User: A loop tryptophan stands out at this site on an ASCH domain-containing protein from Streptomyces. How does a 74-residue minibinder sit there?

Target: MKALTIRQPWADAIIHQTKRTENRTWKTTYRGPVLIHAGAAHDPQAAIYGPRPDIRSAILAIASITDCHYSDDGQCCGPWGNEHTYHWTLANVTPLPTPVPCKGRLGLWTPSDDVTTRATQQTEGNPR

Starting binder: GVDLEYARRALRNPRSDEEMARIQRRLIDDYRRTGSEYVLYVILEYYEKIAQIDNPRLKRLAREVDEIAEKIEQ

The two are predicted to dock like this:
């Protein structure tokens, strides 16, 4: 399963607020499940816009990438879409009850089997 | 340090691969000197765009950014 590392507080905005558009200077053809990873780096301007609690270097949720398109004026995807960037659309955001600590990587990356299993088991099991 | 608004505009619509390489070099050097999170954010924001270009100088710069990102994640 792919993971995407997102700088705080934007990962928290996906988990705890309404953010469903991720802004990237690069496009992807990938569609399907993605682990939402909060990176170690922080957007230094985010104190103007961002929520807390600011968990870093951990997988916080499972979601899906459902679309990727370029936006010049930023008007197509609500308040989270920036101008002059690719908009990646996220859906089916399922927060993990327990974040899974791991290092992030650039791009769409694949975590170890152990990390992936610890994340996906939290959302696959129904209590018996 | 470096003028970040200018750097963003130039990286978004560069006149050439050489201009992109010059700007990315300046950002990396400024980050290593200052540790500025504002400079780092711009470097990381444009990493994948730079890494996808078939140009040896840009590929070397992308590898430097990879090393920076690995250190941050340690």
């Amino acid at each position: 399963m792919k993971a995407l590392t997102i700088r705080q507080p934007w990962a928290d905005a996906i988990i705890h607020q309404t953010k469903r558009t991720e802004n990237r200077t690069w496009k992807t053809t990938y569609r399907g499940p993605v682990l939402i990873h909060a990176g170690a780096a922080h957007d230094p301007q985010a104190a103007i816009y961002g929520p807390r609690p600011d968990i870093r270097s951990a997988i916080l949720a499972i979601a899906s990438i459902t679309d990727c398109h370029y936006s010049d004026d930023g008007q197509c995807c609500g308040p989270w879409g920036n101008e002059h960037t690719y908009h990646w659309t996220l859906a089916n955001v399922t927060p993990l009850p327990t974040p899974v600590p791991c290092k992030g990587r650039l791009g769409l990356w694949t975590p170890s089997d152990d990390v992936t299993t610890r994340a996906t088991q939290q959302t696959e099991g129904n209590p018996r | 340090g470096v003028d970040l608004e200018y750097a963003r505009r130039a990286l978004r619509n560069p006149r050439s691969d050489e201009e992109m390489a010059r700007i990315q070099r300046r950002l990396i050097d400024d980050y290593r000197r200052t540790g500025s999170e504002y400079v780092l954010y711009v470097i990381l924001e444009y990493y994948e765009k730079i890494a996808q270009i078939d140009n040896p100088r840009l590929k070397r710069l992308a590898r430097e950014v990879d090393e920076i990102a690995e250190k941050i994640e340690q």

Advisor: That tryptophan, target W26, meets the binder's third helix, which also lies against target R7, T25, P44 and L106. The binder's tail reaches target K103 and G104, and its first helix touches target H84. All structures and outcomes here are computed predictions about the interface, not measurements.

User: Binder Y41 rests against target R7, D43 and P44, hydrogen bonding to D43. How does Y to F at position 41 rank against the start?

Advisor: About level in predicted binding, so the start remains the running best. Phenylalanine loses the hydrogen bond but keeps those neighbours and adds target Q45, suggesting the hydroxyl is dispensable.

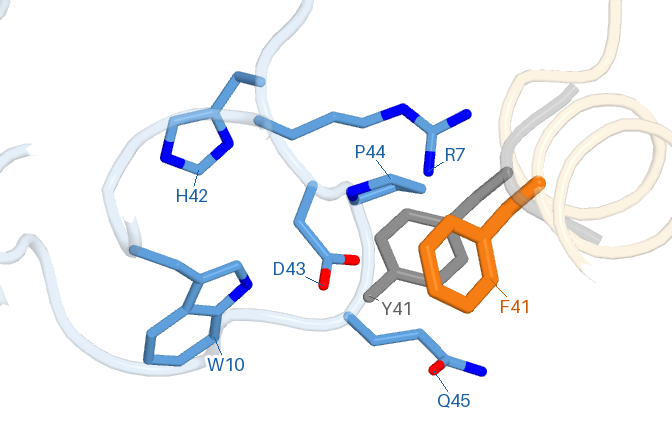
Y to F at position 41 near target R7, D43 and P44, with the old side chain gray, the new one orange and target residues blue. Each close-up shows one of several predicted models, with close polar atoms joined by dashes; the description keeps to bonds found in a majority of the models.

User: Binder Y38 touches target P44 and Q45 and hydrogen bonds to the P44 backbone. Does Y to H at position 38 strengthen binding?

Advisor: No, predicted binding weakens. No reliable pose emerges; perhaps the shorter histidine cannot reach that backbone.

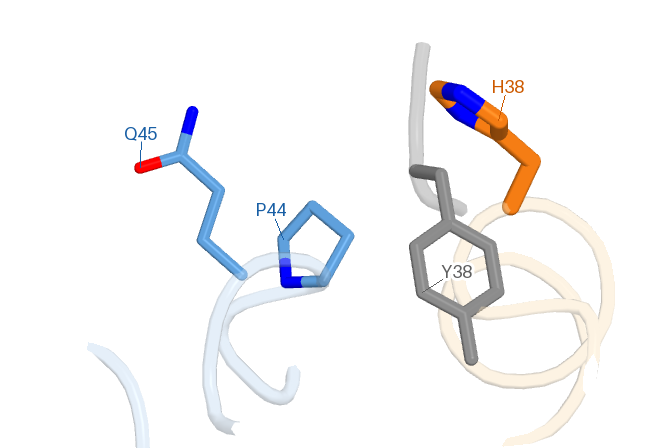
Y to H at position 38, beside target P44 and Q45.

User: Does Y to D at position 41, replacing the ring against target R7, D43 and P44, change the binder's hold?

Advisor: Yes, it is predicted to lose hold, and its placement is uncertain. Aspartate probably gives up nonpolar contact while bringing a negative charge near target D43.

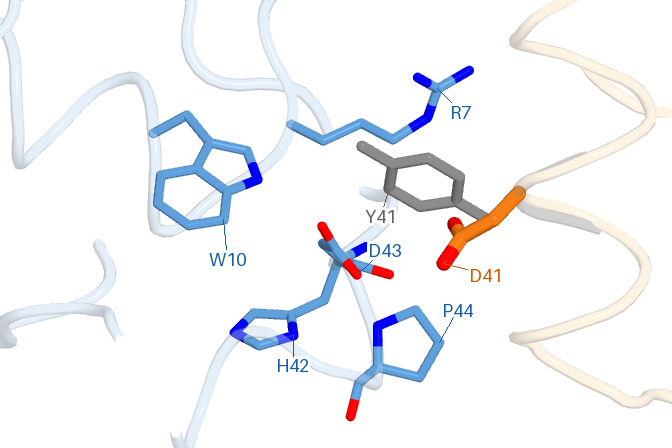
Y to D at position 41, overlaid on the earlier pose near target R7, D43 and P44.

User: Binder E45 hydrogen bonds through its backbone to target T25. Does E to D at position 45 retain, exceed or fall short of the running best's binding?

Advisor: It exceeds it in the prediction and becomes the running best. Aspartate keeps that bond and forms a salt bridge with target R7, although binder Y41 loses target D43. The shorter side chain likely positions its charge better.

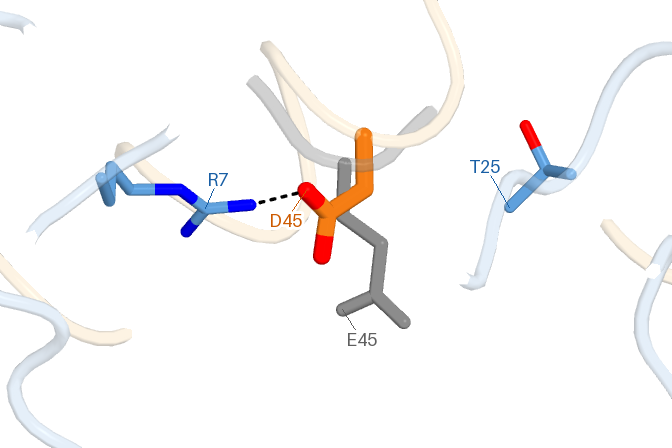
E to D at position 45, with target R7 and T25.

User: Binder Y46 leans on target T25. How does Y to Q at position 46 fare?

Advisor: Far worse in predicted binding, with no dependable pose. Flexible, polar glutamine may be a poor substitute for a broad ring against the threonine.

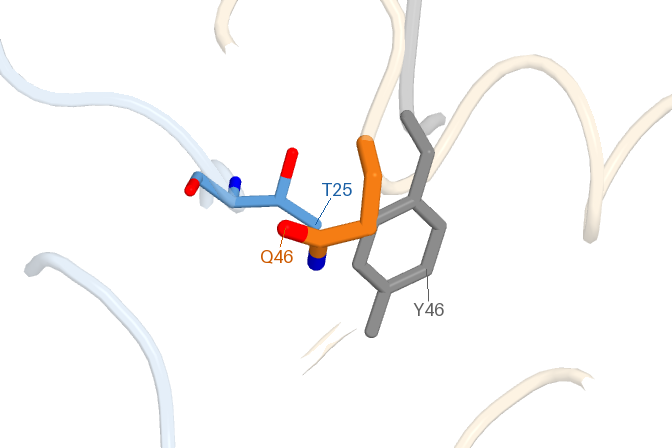
Y to Q at position 46, overlaid on the earlier pose beside target T25.

User: Binder Y41 now touches target R7, A41 and P44, while binder E73 hydrogen bonds to the target G104 backbone. What is the net effect of Y to P at position 41 with E to S at position 73?

Advisor: A large predicted loss, without a trustworthy pose. Proline may distort the third helix and serine may lack reach, but their effects cannot be separated.

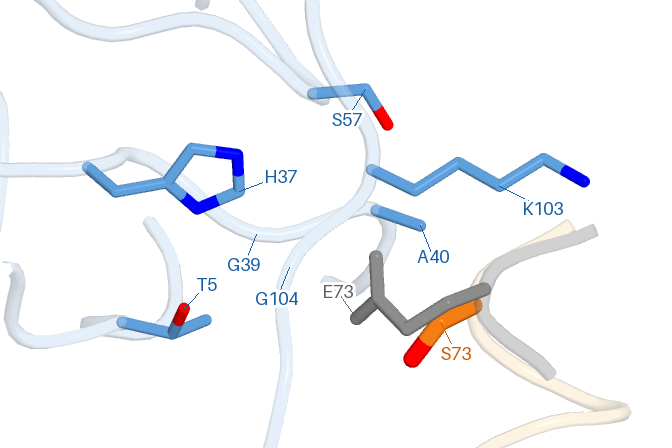
E to S at position 73, overlaid on the earlier pose near target A40, K103 and G104.

User: Binder D45 pairs with target R7 and bonds to target T25. Where does D to T at position 45 rank?

Advisor: Far below the running best in predicted binding. The pose is unresolved, but neutral threonine cannot form the salt bridge, a likely cause.

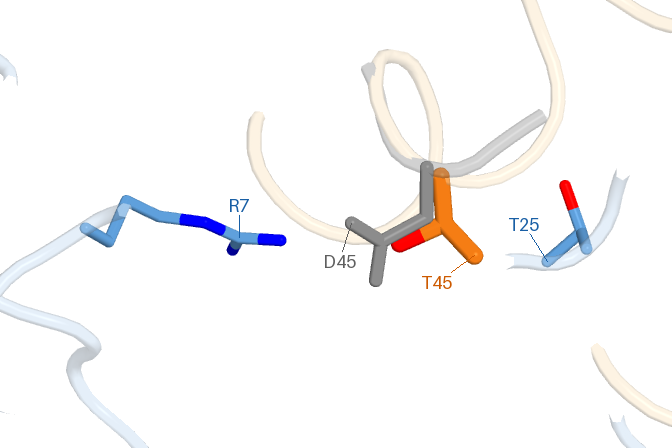
D to T at position 45, overlaid on the earlier pose with target R7 and T25.

User: Binder E37 touches target P44; binder E48 lies against target W26 and G107, bonding to the latter's backbone. Does E to Q at position 37 with E to H at position 48 strengthen binding?

Advisor: No, predicted binding weakens sharply, and no convincing pose appears. Histidine may fit poorly beside target W26, though either mutation could be responsible.

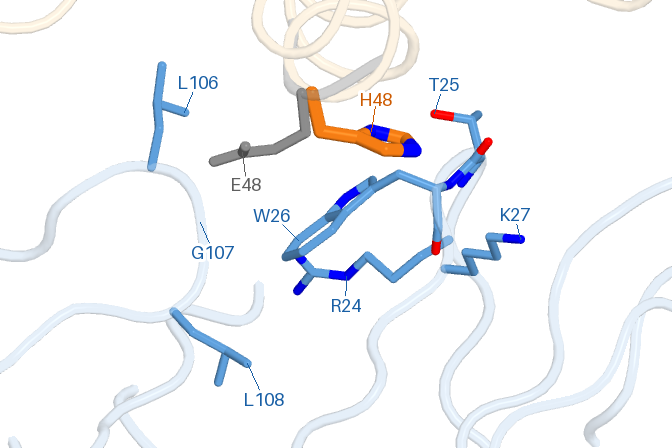
E to H at position 48, overlaid on the earlier pose near target W26 and G107.

User: Binder R12 rests on target H84. Does R to A at position 12 alter the hold when combined with E to N at position 48, beside target W26 and G107?

Advisor: Yes, the modelled hold is much weaker, with no settled placement. Both side chains shorten and may miss their partners, so neither takes the blame alone.

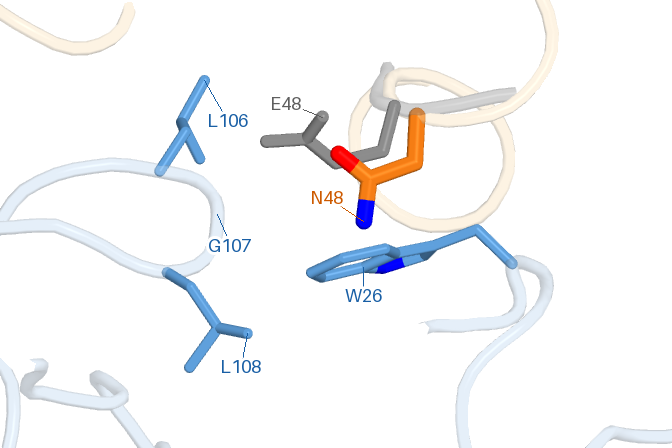
E to N at position 48, overlaid on the earlier pose near target W26 and G107.

User: With binder D45 in place, binder Y41 meets target R7, A41 and P44. Does Y to F at position 41 now match, exceed or trail the running best?

Advisor: It exceeds it in predicted binding and is carried forward. Phenylalanine touches the same residues, so the contacts do not explain the gain. Unlike in the first trial, though, there is no hydrogen bond to target D43 left to lose.

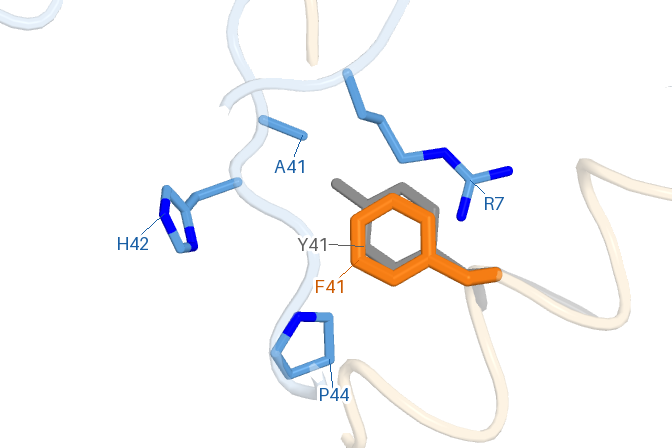
Y to F at position 41, among target R7, A41, H42 and P44.

User: Binder D66, in the fourth helix, only grazes target L106. How does D to E at position 66 fare?

Advisor: Far better in predicted binding, making it the running best. Glutamate also just brushes target L106, while binder E73 gains contact with target A40. These small shifts do not account for so large a gain.

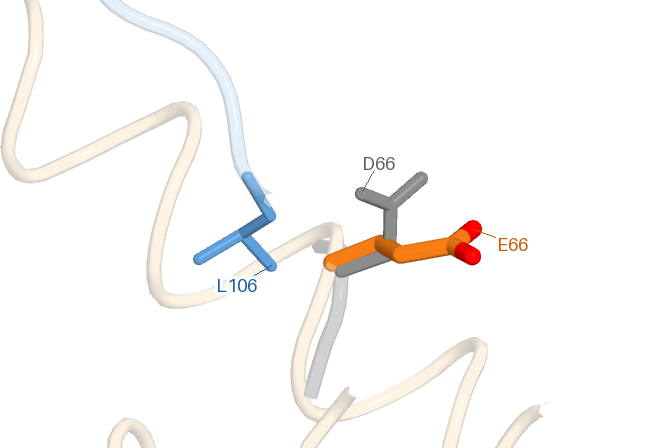
D to E at position 66, near target L106.

User: Binder E37 touches target P44, and binder I72, in the tail, skims target A40 and A41. What is the net effect of E to D at position 37 with I to H at position 72?

Advisor: Essentially none is predicted, so the running best stands. Neither new residue keeps a steady target contact, suggesting the old contacts contribute little.

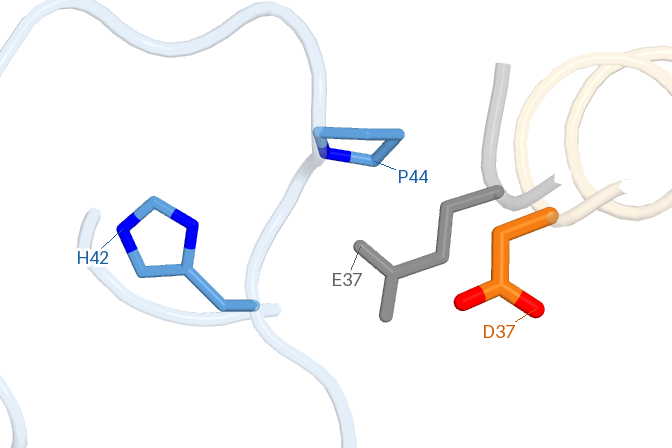
E to D at position 37, near target H42 and P44.

User: Binder F41 sits against target R7, A41, H42 and P44. How does F to Y at position 41 rank?

Advisor: About level in predicted binding, and phenylalanine stays. Tyrosine keeps all but target H42, and binder Q52 gains a hydrogen bond to the target K27 backbone. The hydroxyl's effect seems to depend on the surrounding sequence.

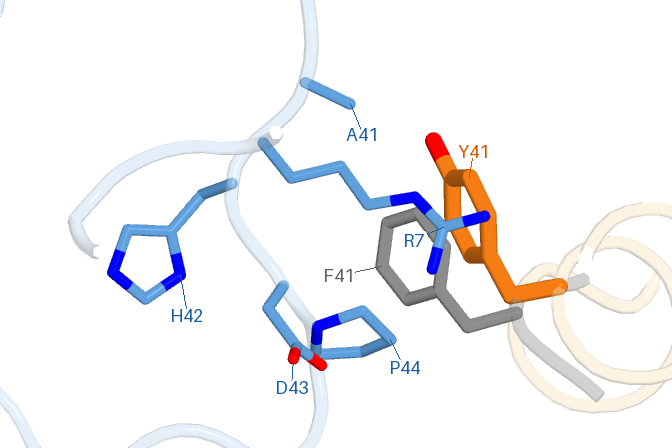
F to Y at position 41, among target R7, A41, H42 and P44.

User: Does R to I at position 12, changing only the residue against target H84, bring stronger binding?

Advisor: No, predicted binding is much weaker, with no reliable pose. Short, branched isoleucine probably cannot reproduce arginine's reach or its flat, charged end against the histidine.

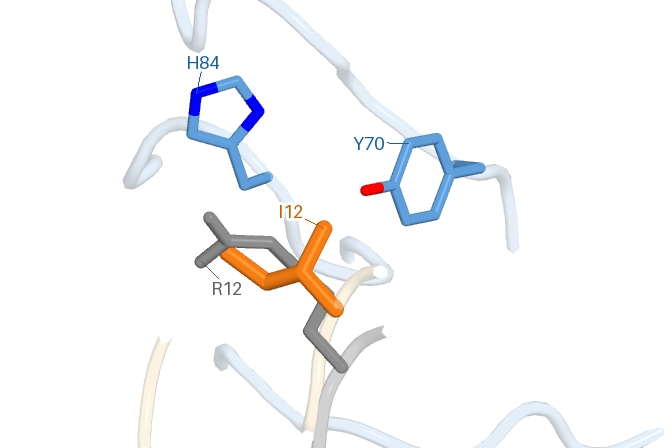
R to I at position 12, overlaid on the earlier pose near target Y70 and H84.

User: Binder F41 contacts target R7, A41, H42 and P44, while binder I72 brushes target A40 and A41. Does F to V at position 41 with I to V at position 72 change the hold?

Advisor: Yes, it is predicted to hold better, and both mutations carry forward. Binder V41 keeps target R7 and P44, binder V72 has no lasting contact, and binder Q74 gains a backbone hydrogen bond with target G104. Smaller side chains may let the tail settle, but neither mutation can be credited alone.

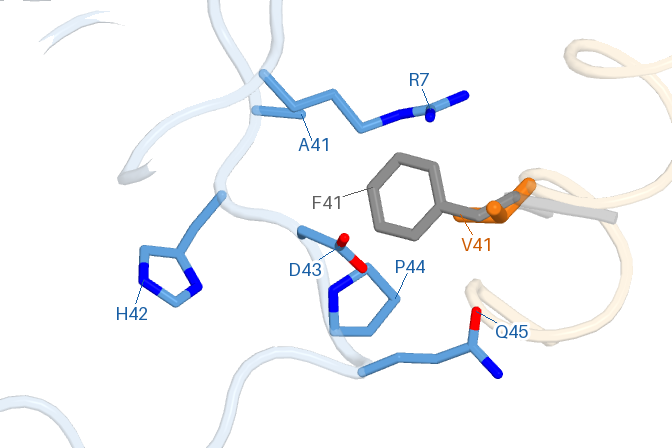
F to V at position 41, near target R7, A41, H42 and P44.

User: Binder D45 still pairs with target R7 and bonds to target T25. Does D to E at position 45 retain, exceed or fall short of the current binding?

Advisor: It falls far short in the prediction. Glutamate keeps the backbone bond and touches target T25 but loses the salt bridge. Charge alone is apparently insufficient without the matching length.

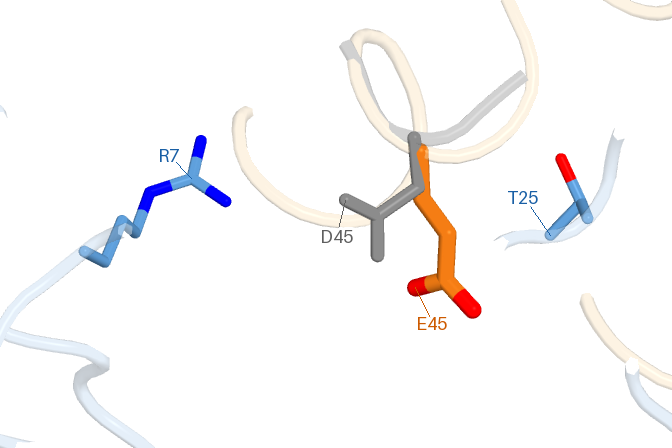
D to E at position 45, with target R7 and T25.

User: Binder Y47 lies against target L106. How does Y to W at position 47 fare?

Advisor: Worse in predicted binding. Tryptophan keeps that contact and binder E73 gains hydrogen bonds, but binder E48 loses its bonds to target W26 and G107. The larger ring may displace its neighbour.

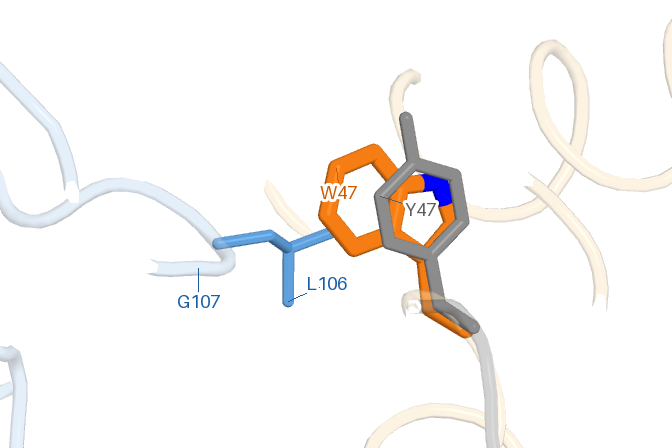
Y to W at position 47, beside target L106 and G107.

User: Binder E73 touches target A40 and K103 and hydrogen bonds to target S57. What is the net effect of E to M at position 73?

Advisor: A net loss in predicted binding. Methionine shifts to target T5 and L106, and binder Q74 loses its backbone bonds with target A40 and G104. Glutamate's polar contacts likely keep the tail aligned.

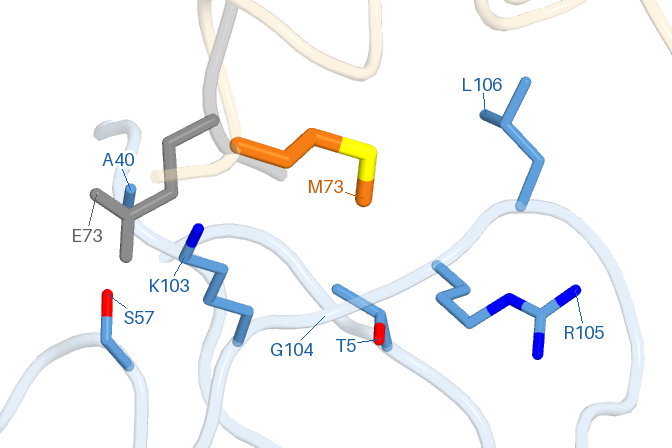
E to M at position 73, near target T5, A40, S57, K103 and L106.

User: Which design is best overall?

Advisor: The one carrying Y to V at position 41, E to D at position 45, D to E at position 66 and I to V at position 72. Its predicted binding is far better than the start's, with a confidently modelled interface.

Its sequence: GVDLEYARRALRNPRSDEEMARIQRRLIDDYRRTGSEYVLVVILDYYEKIAQIDNPRLKRLAREVEEIAEKVEQ

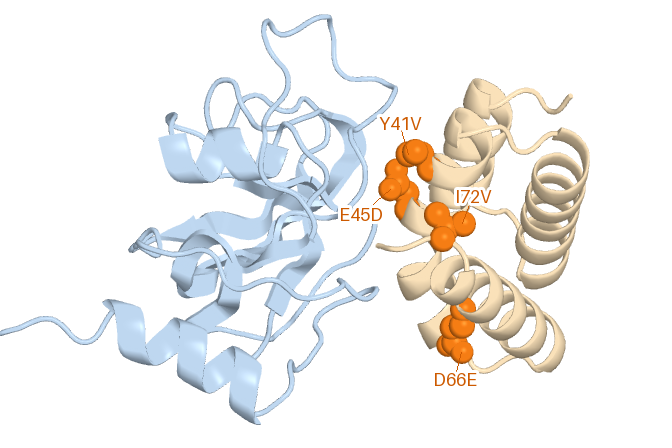
The final complex, with the target pale blue, the binder pale orange and side chains that differ from the start as orange spheres.

User: What does this target want from a binder?

Advisor: Along the binder's third helix, the predictions favor aspartate at 45 for target R7 and tyrosines at 38, 46 and 47 against target P44, T25 and L106 respectively. Position 41 suits a side chain offering nonpolar contact to target R7 and P44. Glutamate at 48 bonds to target W26 and G107, though it is only ever replaced alongside another mutation.

Elsewhere on the binder, they favor arginine at 12 against target H84, glutamate at 73 by target S57 and K103, and a tail backbone that bonds to target A40 and G104. Glutamate at 66 is strongly favored for unclear reasons, while 37 and 72 appear more tolerant.

They argue against lengthening or neutralizing the aspartate at 45, aspartate or probably proline at 41, smaller polar residues at 38 and 46, a bulkier ring at 47, and hydrophobic replacements at 12 and 73.